# Minibinder design against a Cohnella LytTR domain

The target is a LytTR family transcriptional regulator DNA-binding domain-containing protein from Cohnella.

Target sequence: MNQPVTRDRNNNSEVIMMDMEDVLYIQTEDGAVVFHTPEGSFYPLIPSLSMYAKHTEALGFEKLDRTNLVNMKKVKEFDLKHGLVYFEEQISSNSRSQSAIVAFMNIGKLKEMIMTWIERNTK

Starting binder: NEEEEDEEDMTPEEIRERTESDFRKLVKNLRSVYKNGGLSTAEFRKIAEQQLGIILSYAEDRLSQ

Predicted starting complex, target first:
């Protein structure tokens, strides 16, 4: 499933068609919906997280916090203490890897699902 | 009250208002990429149809419940 995105928050730049399976997580940031990928941040045309939740459900996106949608097929590690998931295994300084928030109040009920996905993803 | 999944709290009028707001924002963004997005006329038409279709389909699903 492809969505049009641009590099510019105001969509004033070249459009590319993004395969949603390549997106690591979607995040609401300062009133904009942002697609985070290994190549960086992109801005879609529809500014509604809830619409993307519906259209990415079958792709394995899950809401881990009220402001995100996380591609669980891409999650490789869970830092339970700090409520963060990572999209690559941590082997060095923590400042270089992209992460997504797991809401503190939801960690208990989401832990088993997250760890099940990580087991699947890291075989 | 939880903010996630408040479908039972939205009246048909609230759904229509949300749809109109999303439509205006989408139209603003479509205008931006029409001007600066590097798209041919055919590419723009296809994108606009897809994006408007998504908004309308989502609204229709919410109103049919």
């Amino acid at each position: 499933m492809n969505q049009p995105v641009t590099r510019d928050r105001n969509n004033n730049s070249e459009v590319i068609m993004m395969d949603m399976e390549d997106v690591l997580y979607i995040q609401t940031e300062d009133g904009a919906v942002v697609f985070h990928t290994p190549e960086g941040s992109f801005y879609p045309l529809i500014p509604s997280l809830s619409m993307y939740a519906k259209h990415t459900e079958a792709l394995g996106f899950e809401k881990l916090d009220r402001t995100n949608l996380v591609n669980m097929k891409k999650v490789k590690e869970f830092d339970l203490k700090h409520g963060l998931v990572y999209f690559e295994e941590q082997i060095s300084s923590n400042s270089r890897s992209q992460s997504a928030i797991v809401a503190f109040m939801n960690i208990g009920k989401l832990k088993e699902m997250i760890m099940t996905w990580i087991e699947r993803n890291t075989k | 009250n939880e903010e996630e999944e408040d479908e039972e709290d939205m009246t048909p009028e609230e759904i229509r208002e949300r749809t109109e707001s999303d439509f205006r924002k989408l139209v603003k963004n479509l205008r931006s990429v029409y001007k600066n997005g590097g798209l041919s006329t055919a590419e723009f038409r296809k994108i606009a149809e897809q994006q408007l279709g998504i908004i309308l389909s989502y609204a229709e699903d919410r109103l049919s419940q």

All structures and binding effects described here are computational predictions, with no experimental measurements behind them.

## The helices facing target P47, H55 and P4

The first mutant, K25D + S57D, is predicted to improve binding. Binder position 25, in helix 1, rests against target P47 as either lysine or aspartate. In helix 2, S57 has no lasting contact, while D57 just reaches target H55. Binder S32 also gains hydrogen bonds to target N12 and to the backbone of N10 and N11. These new bonds or the more negative surface may help, but the two edits cannot be credited separately. This mutant becomes the working design.

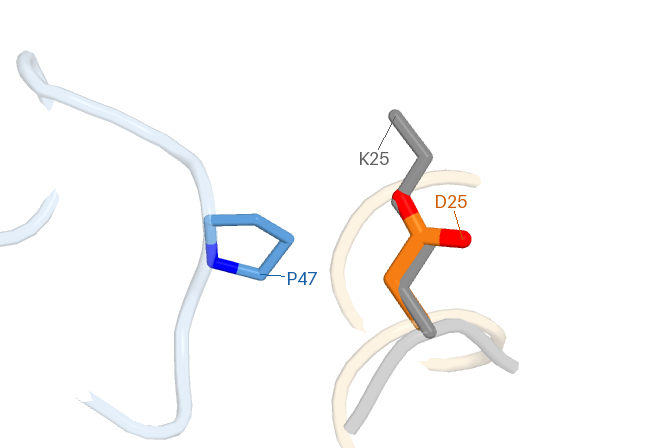
K25->D near target P47, with the old side chain in gray, the new one in orange and target residues in blue. Throughout, dashed lines are the polar contacts of just the one model drawn; a bond that most other predictions lack is treated as absent in the text.

With D25->Y + Q50->F, computed binding goes down. The tyrosine still lies against target P47. In helix 2, Q50 donates a hydrogen bond to the backbone of target N2, which phenylalanine cannot do, and the ring settles against target Q3 and P4 instead. Binder Y58 gains a bond to target S50, but L26 leaves target I46 and S32 loses both bonds to the target backbone. Trading polar groups for aromatic bulk may be the problem, though either edit could be responsible. Both are dropped.

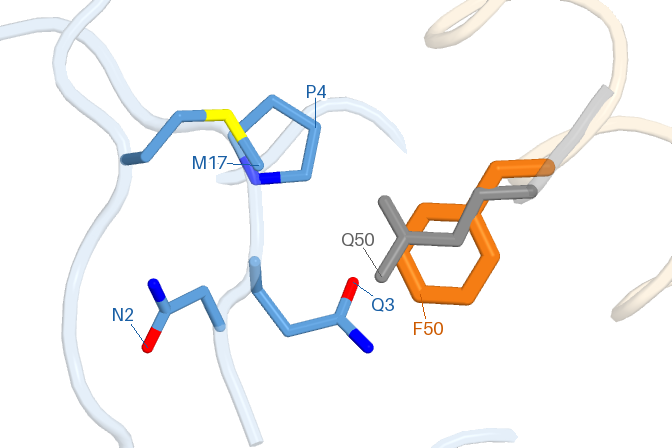
Q50->F with target N2, Q3, P4 and M17.

## The end of helix 1 and the target's asparagine loop

N36->H is predicted to be harmless, with no gain. Binder N36 both touches target N12 and hydrogen-bonds to it, whereas histidine keeps only the touch. That bond appears dispensable, and the working design keeps N36.

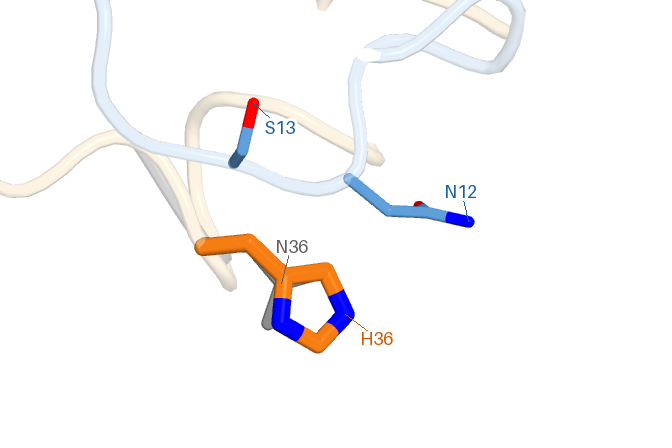
N36->H beside target N12 and S13.

N36->A also leaves computed binding about where it is. The small side chain gives up target N12 and sits against S13. Binder N29 and the backbone of V33 gain hydrogen bonds to target N11, while S32 loses its bonds to the target backbone and L26 loses target I46. The loop seems able to exchange one set of polar partners for another. The edit is not kept.

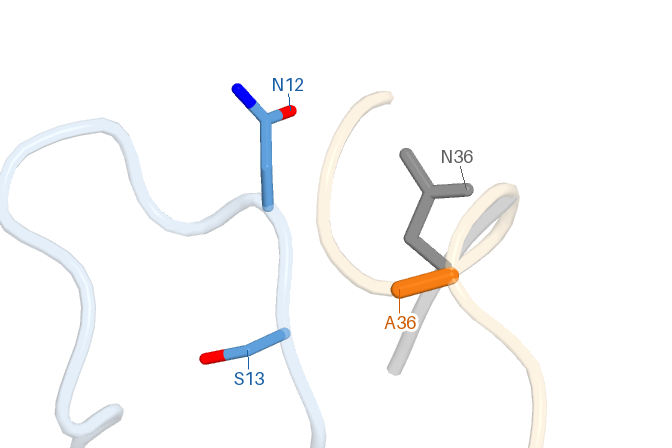
N36->A beside target N12 and S13.

## Helix 2 and the patch around target M51

The modelled interaction gets weaker with I47->L. Binder I47 lies against both P4 and M17 on the target's strands, but leucine reaches only P4. The two side chains are equally large and similarly nonpolar, so shape is the likely cause: isoleucine branches closer to the backbone and seems to fit this spot better. Elsewhere, binder S32 loses its bond to target N10, while E4 gains a salt bridge to target K63 and N29 a bond to target N11. I47 stays.

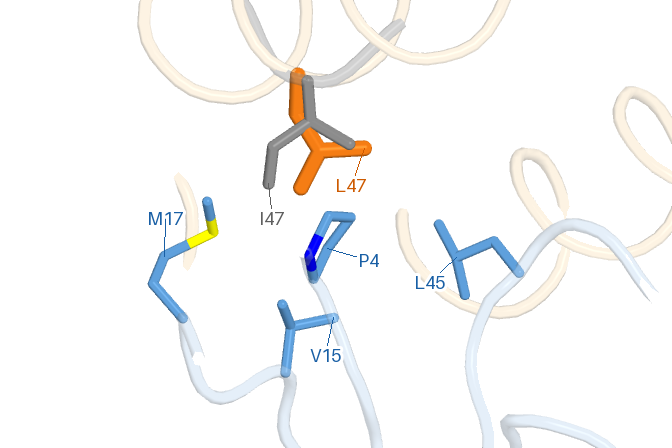
I47->L among target P4, V15, M17 and L45.

D61->E makes little difference to predicted binding. Both acids form a salt bridge from helix 2 to target K54, and the longer glutamate also lies against that lysine. Binder N29 again picks up target N11. A flexible lysine can probably meet either length of acid, and D61 is retained.

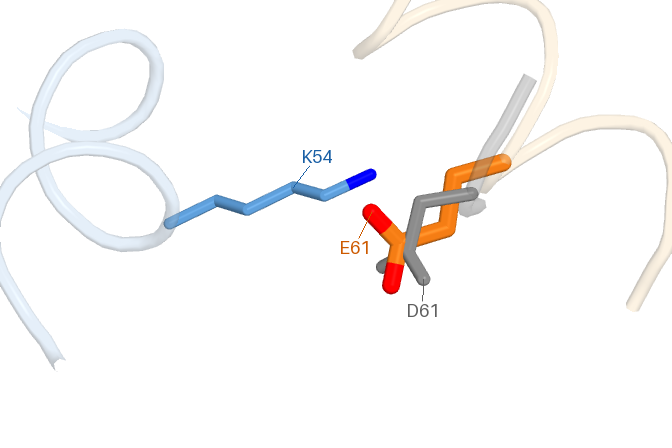
D61->E opposite target K54.

The mutant D22->N + I55->M scores level with the working design. In helix 1, D22 hydrogen-bonds to target S48 and touches M51. Asparagine loses the bond but adds contact with target P47. In helix 2, methionine keeps the contact I55 has with target M51 and loses the one with I46. Each edit may be neutral, or their effects may cancel. Neither is carried forward.

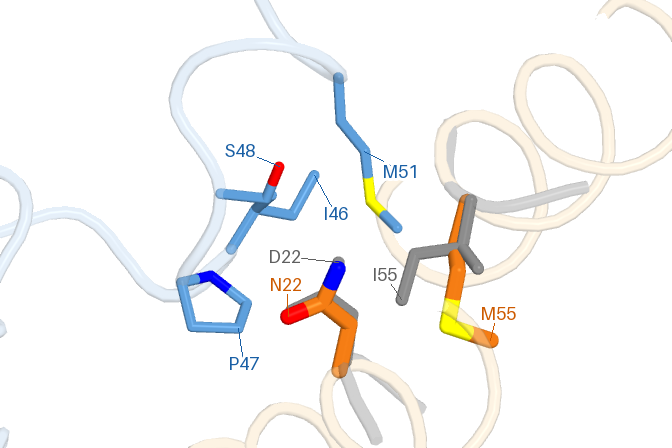
D22->N + I55->M around target I46, P47, S48 and M51.

## The binder's N-terminal tail

E5->A has no clear effect on computed binding. Binder E5, in the acidic tail before helix 1, only brushes target L49, K63 and R66, and alanine brushes R66 alone. Although basic residues are nearby, such glancing contacts seem to contribute little. E5 remains.

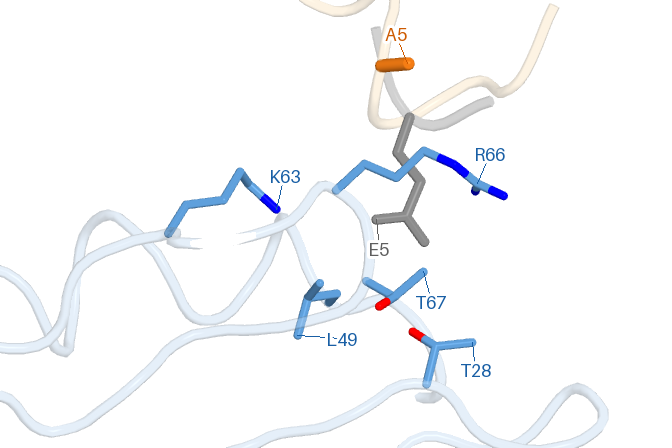
E5->A near target T28, L49, K63, R66 and T67.

## The turn and the surface around target I46

G37->F + Q51->S is predicted to impair binding severely. Binder G37, in the turn between the helices, makes a backbone-to-backbone hydrogen bond with target V15. Phenylalanine loses it and lies along target N12, S13 and E14. In helix 2, Q51 hydrogen-bonds to target Q3 and fits against P4, L45 and I46, whereas serine loses the bond and hardly reaches those three residues.

Binder V33 also leaves target L45, N36 stops resting on N12, and S32 loses its bond to N10. New contacts from binder D22 to target I46 and from I47 to target V15 do not compensate. The turn may need glycine's backbone freedom, and the short serine may leave a gap, but this mutant cannot separate those explanations. Both edits are rejected.

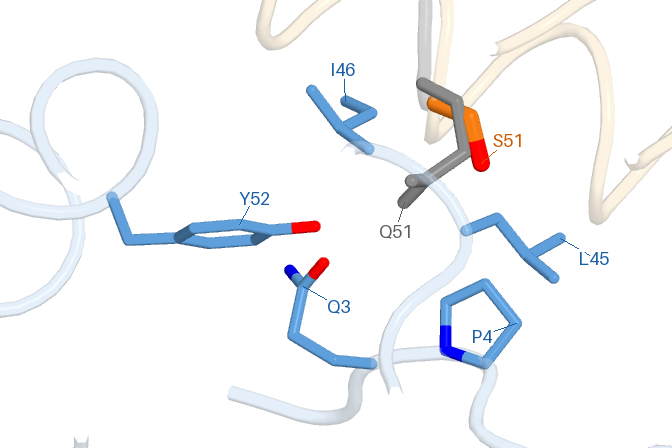
Q51->S with target Q3, P4, L45, I46 and Y52.

D22->I is predicted to be helpful. Isoleucine gives up the aspartate's hydrogen bond to target S48 and lies across P47, S48 and M51. Binder R18 now bonds to S48 instead, while L26 loses contact with target I46. A nonpolar side chain plausibly suits the proline and methionine better than an acid, which is costly to pull out of water. Removing the charge may not be enough, since asparagine brought no gain when paired with I55->M. The working design takes on I22.

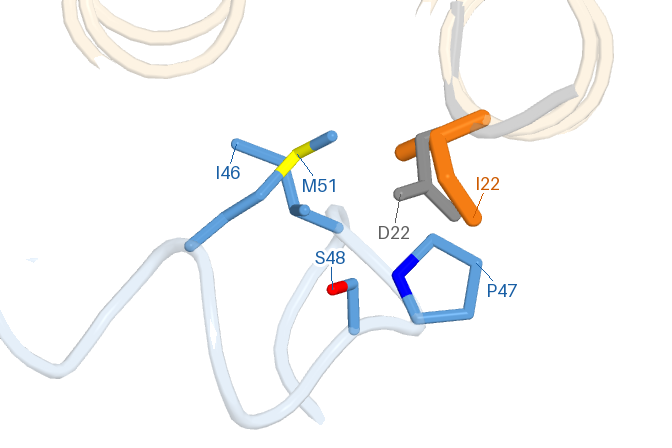
D22->I against target I46, P47, S48 and M51.

## The tail and the helix 1 face

Computed binding holds steady with E4->D. Binder E4 grazes target R66, and aspartate grazes both K63 and R66. The charge is the same and neither acid makes a firm contact here, which may explain the indifference. E4 is kept.

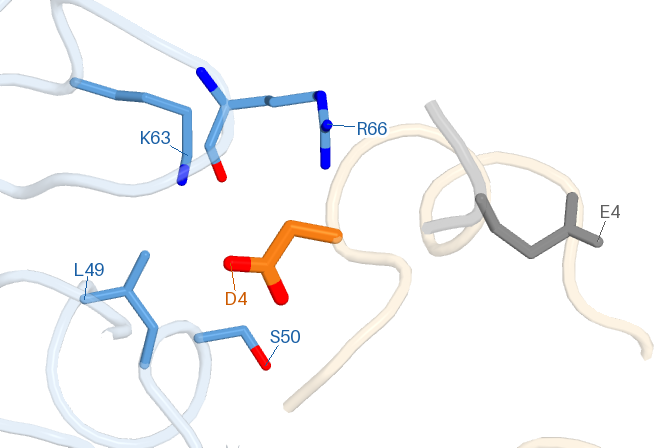
E4->D near target L49, S50, K63 and R66, with the old binder laid onto the new pose.

D9->E + N36->H scores about the same as the working design. Binder position 9, in the tail, has no persistent target contact with either acid. H36 again touches target N12 without the asparagine's hydrogen bond. Neither edit is adopted.

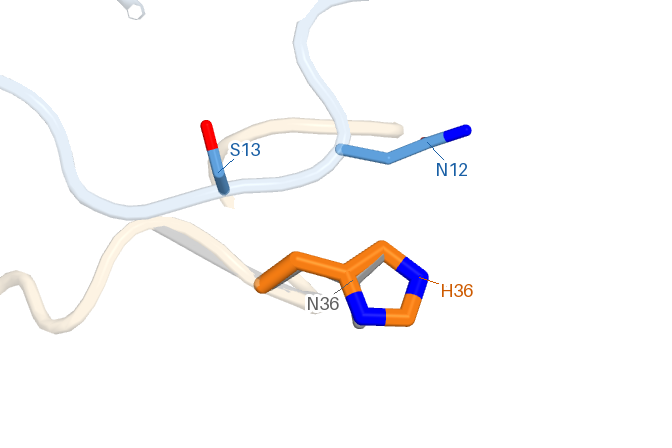
N36->H, made together with D9->E, beside target N12 and S13.

N36->H alone, now with I22 present, is again predicted to be harmless. The contact with target N12 survives and the hydrogen bond does not. This makes it unlikely that D9->E was masking a sizeable effect, and N36 stays.

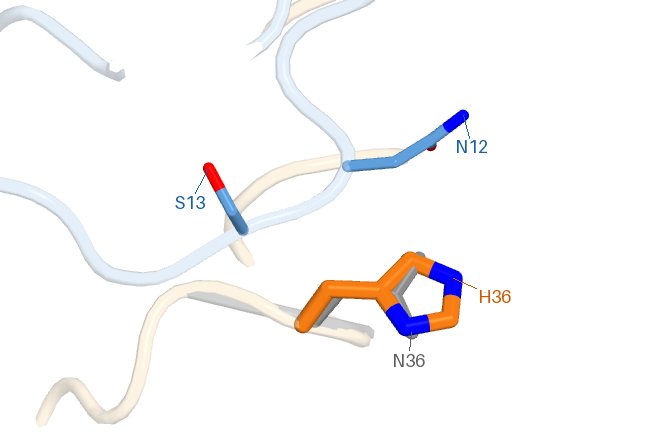
N36->H as a single edit beside target N12 and S13.

With E3->Q, the modelled interaction is essentially unchanged. Neither side chain at this tail position stays in contact with the target, so its charge appears to matter little. The working design keeps E3.

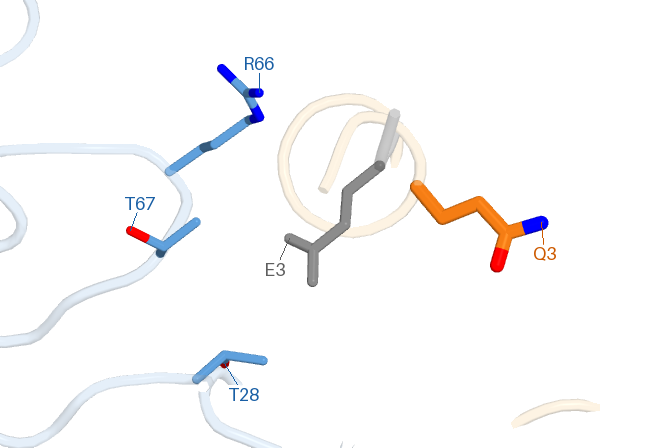
E3->Q with target T28, R66 and T67.

E4->D + K35->E is predicted neither to improve nor to impair binding. This time binder D4 rests against target L49, a different partner than before, which suggests a loosely placed tail. Position 35 in helix 1 stays clear of the target with either charge, so simply making the binder more acidic does not appear to help. Both edits are set aside.

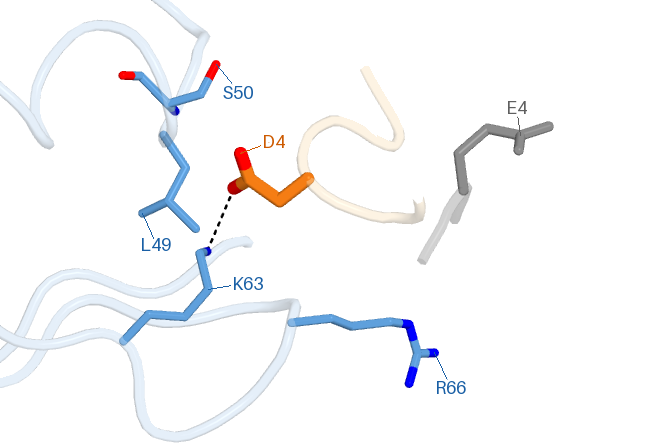
E4->D near target L49, S50, K63 and R66, with the old binder superimposed on the new pose.

I22->A + S32->N leaves computed binding roughly unchanged. Alanine keeps target M51 but loses P47 and S48, and binder R18 loses its bond to S48. N32 keeps the bond to the backbone of target N10 and touches N12, but lacks the serine's bonds to N11 and N12. Binder N29 gains a bond to target N11 and N36 reaches S13, while V33 leaves N11 and G37 loses its backbone bond to V15.

The contacts do not explain why so many losses are tolerated. Position 22 may need nonpolar character more than bulk, or S32->N may offset a cost. Neither edit is kept.

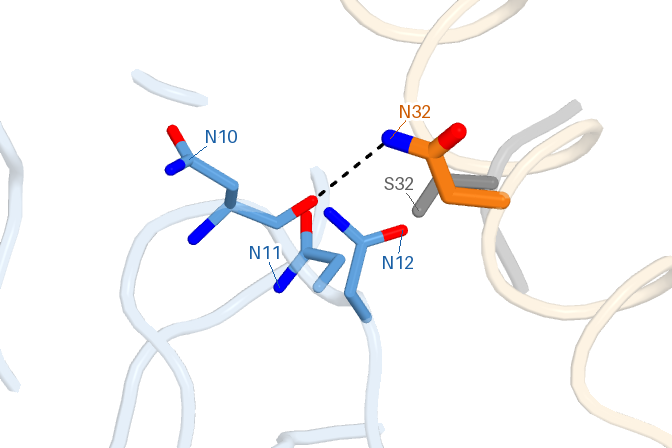
S32->N beside target N10, N11 and N12.

## What the target wants

The best design carries D22->I + K25->D + S57->D. It scores above the starting binder, and its interface is predicted with confidence.

Best design: NEEEEDEEDMTPEEIRERTESIFRDLVKNLRSVYKNGGLSTAEFRKIAEQQLGIILDYAEDRLSQ

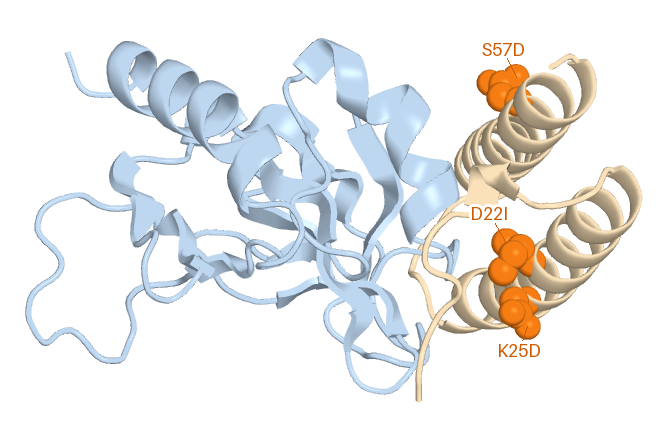
The whole final complex, with the target in pale blue, the binder in pale orange and side chains that differ from the start as orange spheres.

The predictions favor nonpolar cover of the target's hydrophobic surface. The two edits tested in isolation that shift computed binding both lie here: isoleucine is preferred to aspartate at binder position 22, against target P47 and M51, and to leucine at 47, against target P4 and M17. Binder L26, V33 and L39 cover target L45 and V15, while I54, I55 and Y58 cover the I46 and M51 region. Of these six, only I55 is varied, so their role is inferred from the models.

Around that core, the predictions favor polar partners. Binder N29 bonds to the backbone of target L45, S32 to the N10 to N12 loop, Q50 to the N2 backbone and Q51 to Q3. D25 and D57 are supported as a pair, with D57 bonding to target H55 in the best design's model. Either acid at binder position 61 suits target K54.

They disfavor leucine at 47, the aromatic pair at 25 and 50, and above all phenylalanine at 37 combined with serine at 51, so G37 and Q51 are safest left alone. Binder positions 35 and 36 and the tested tail positions tolerate the edits tried but show no predicted gain.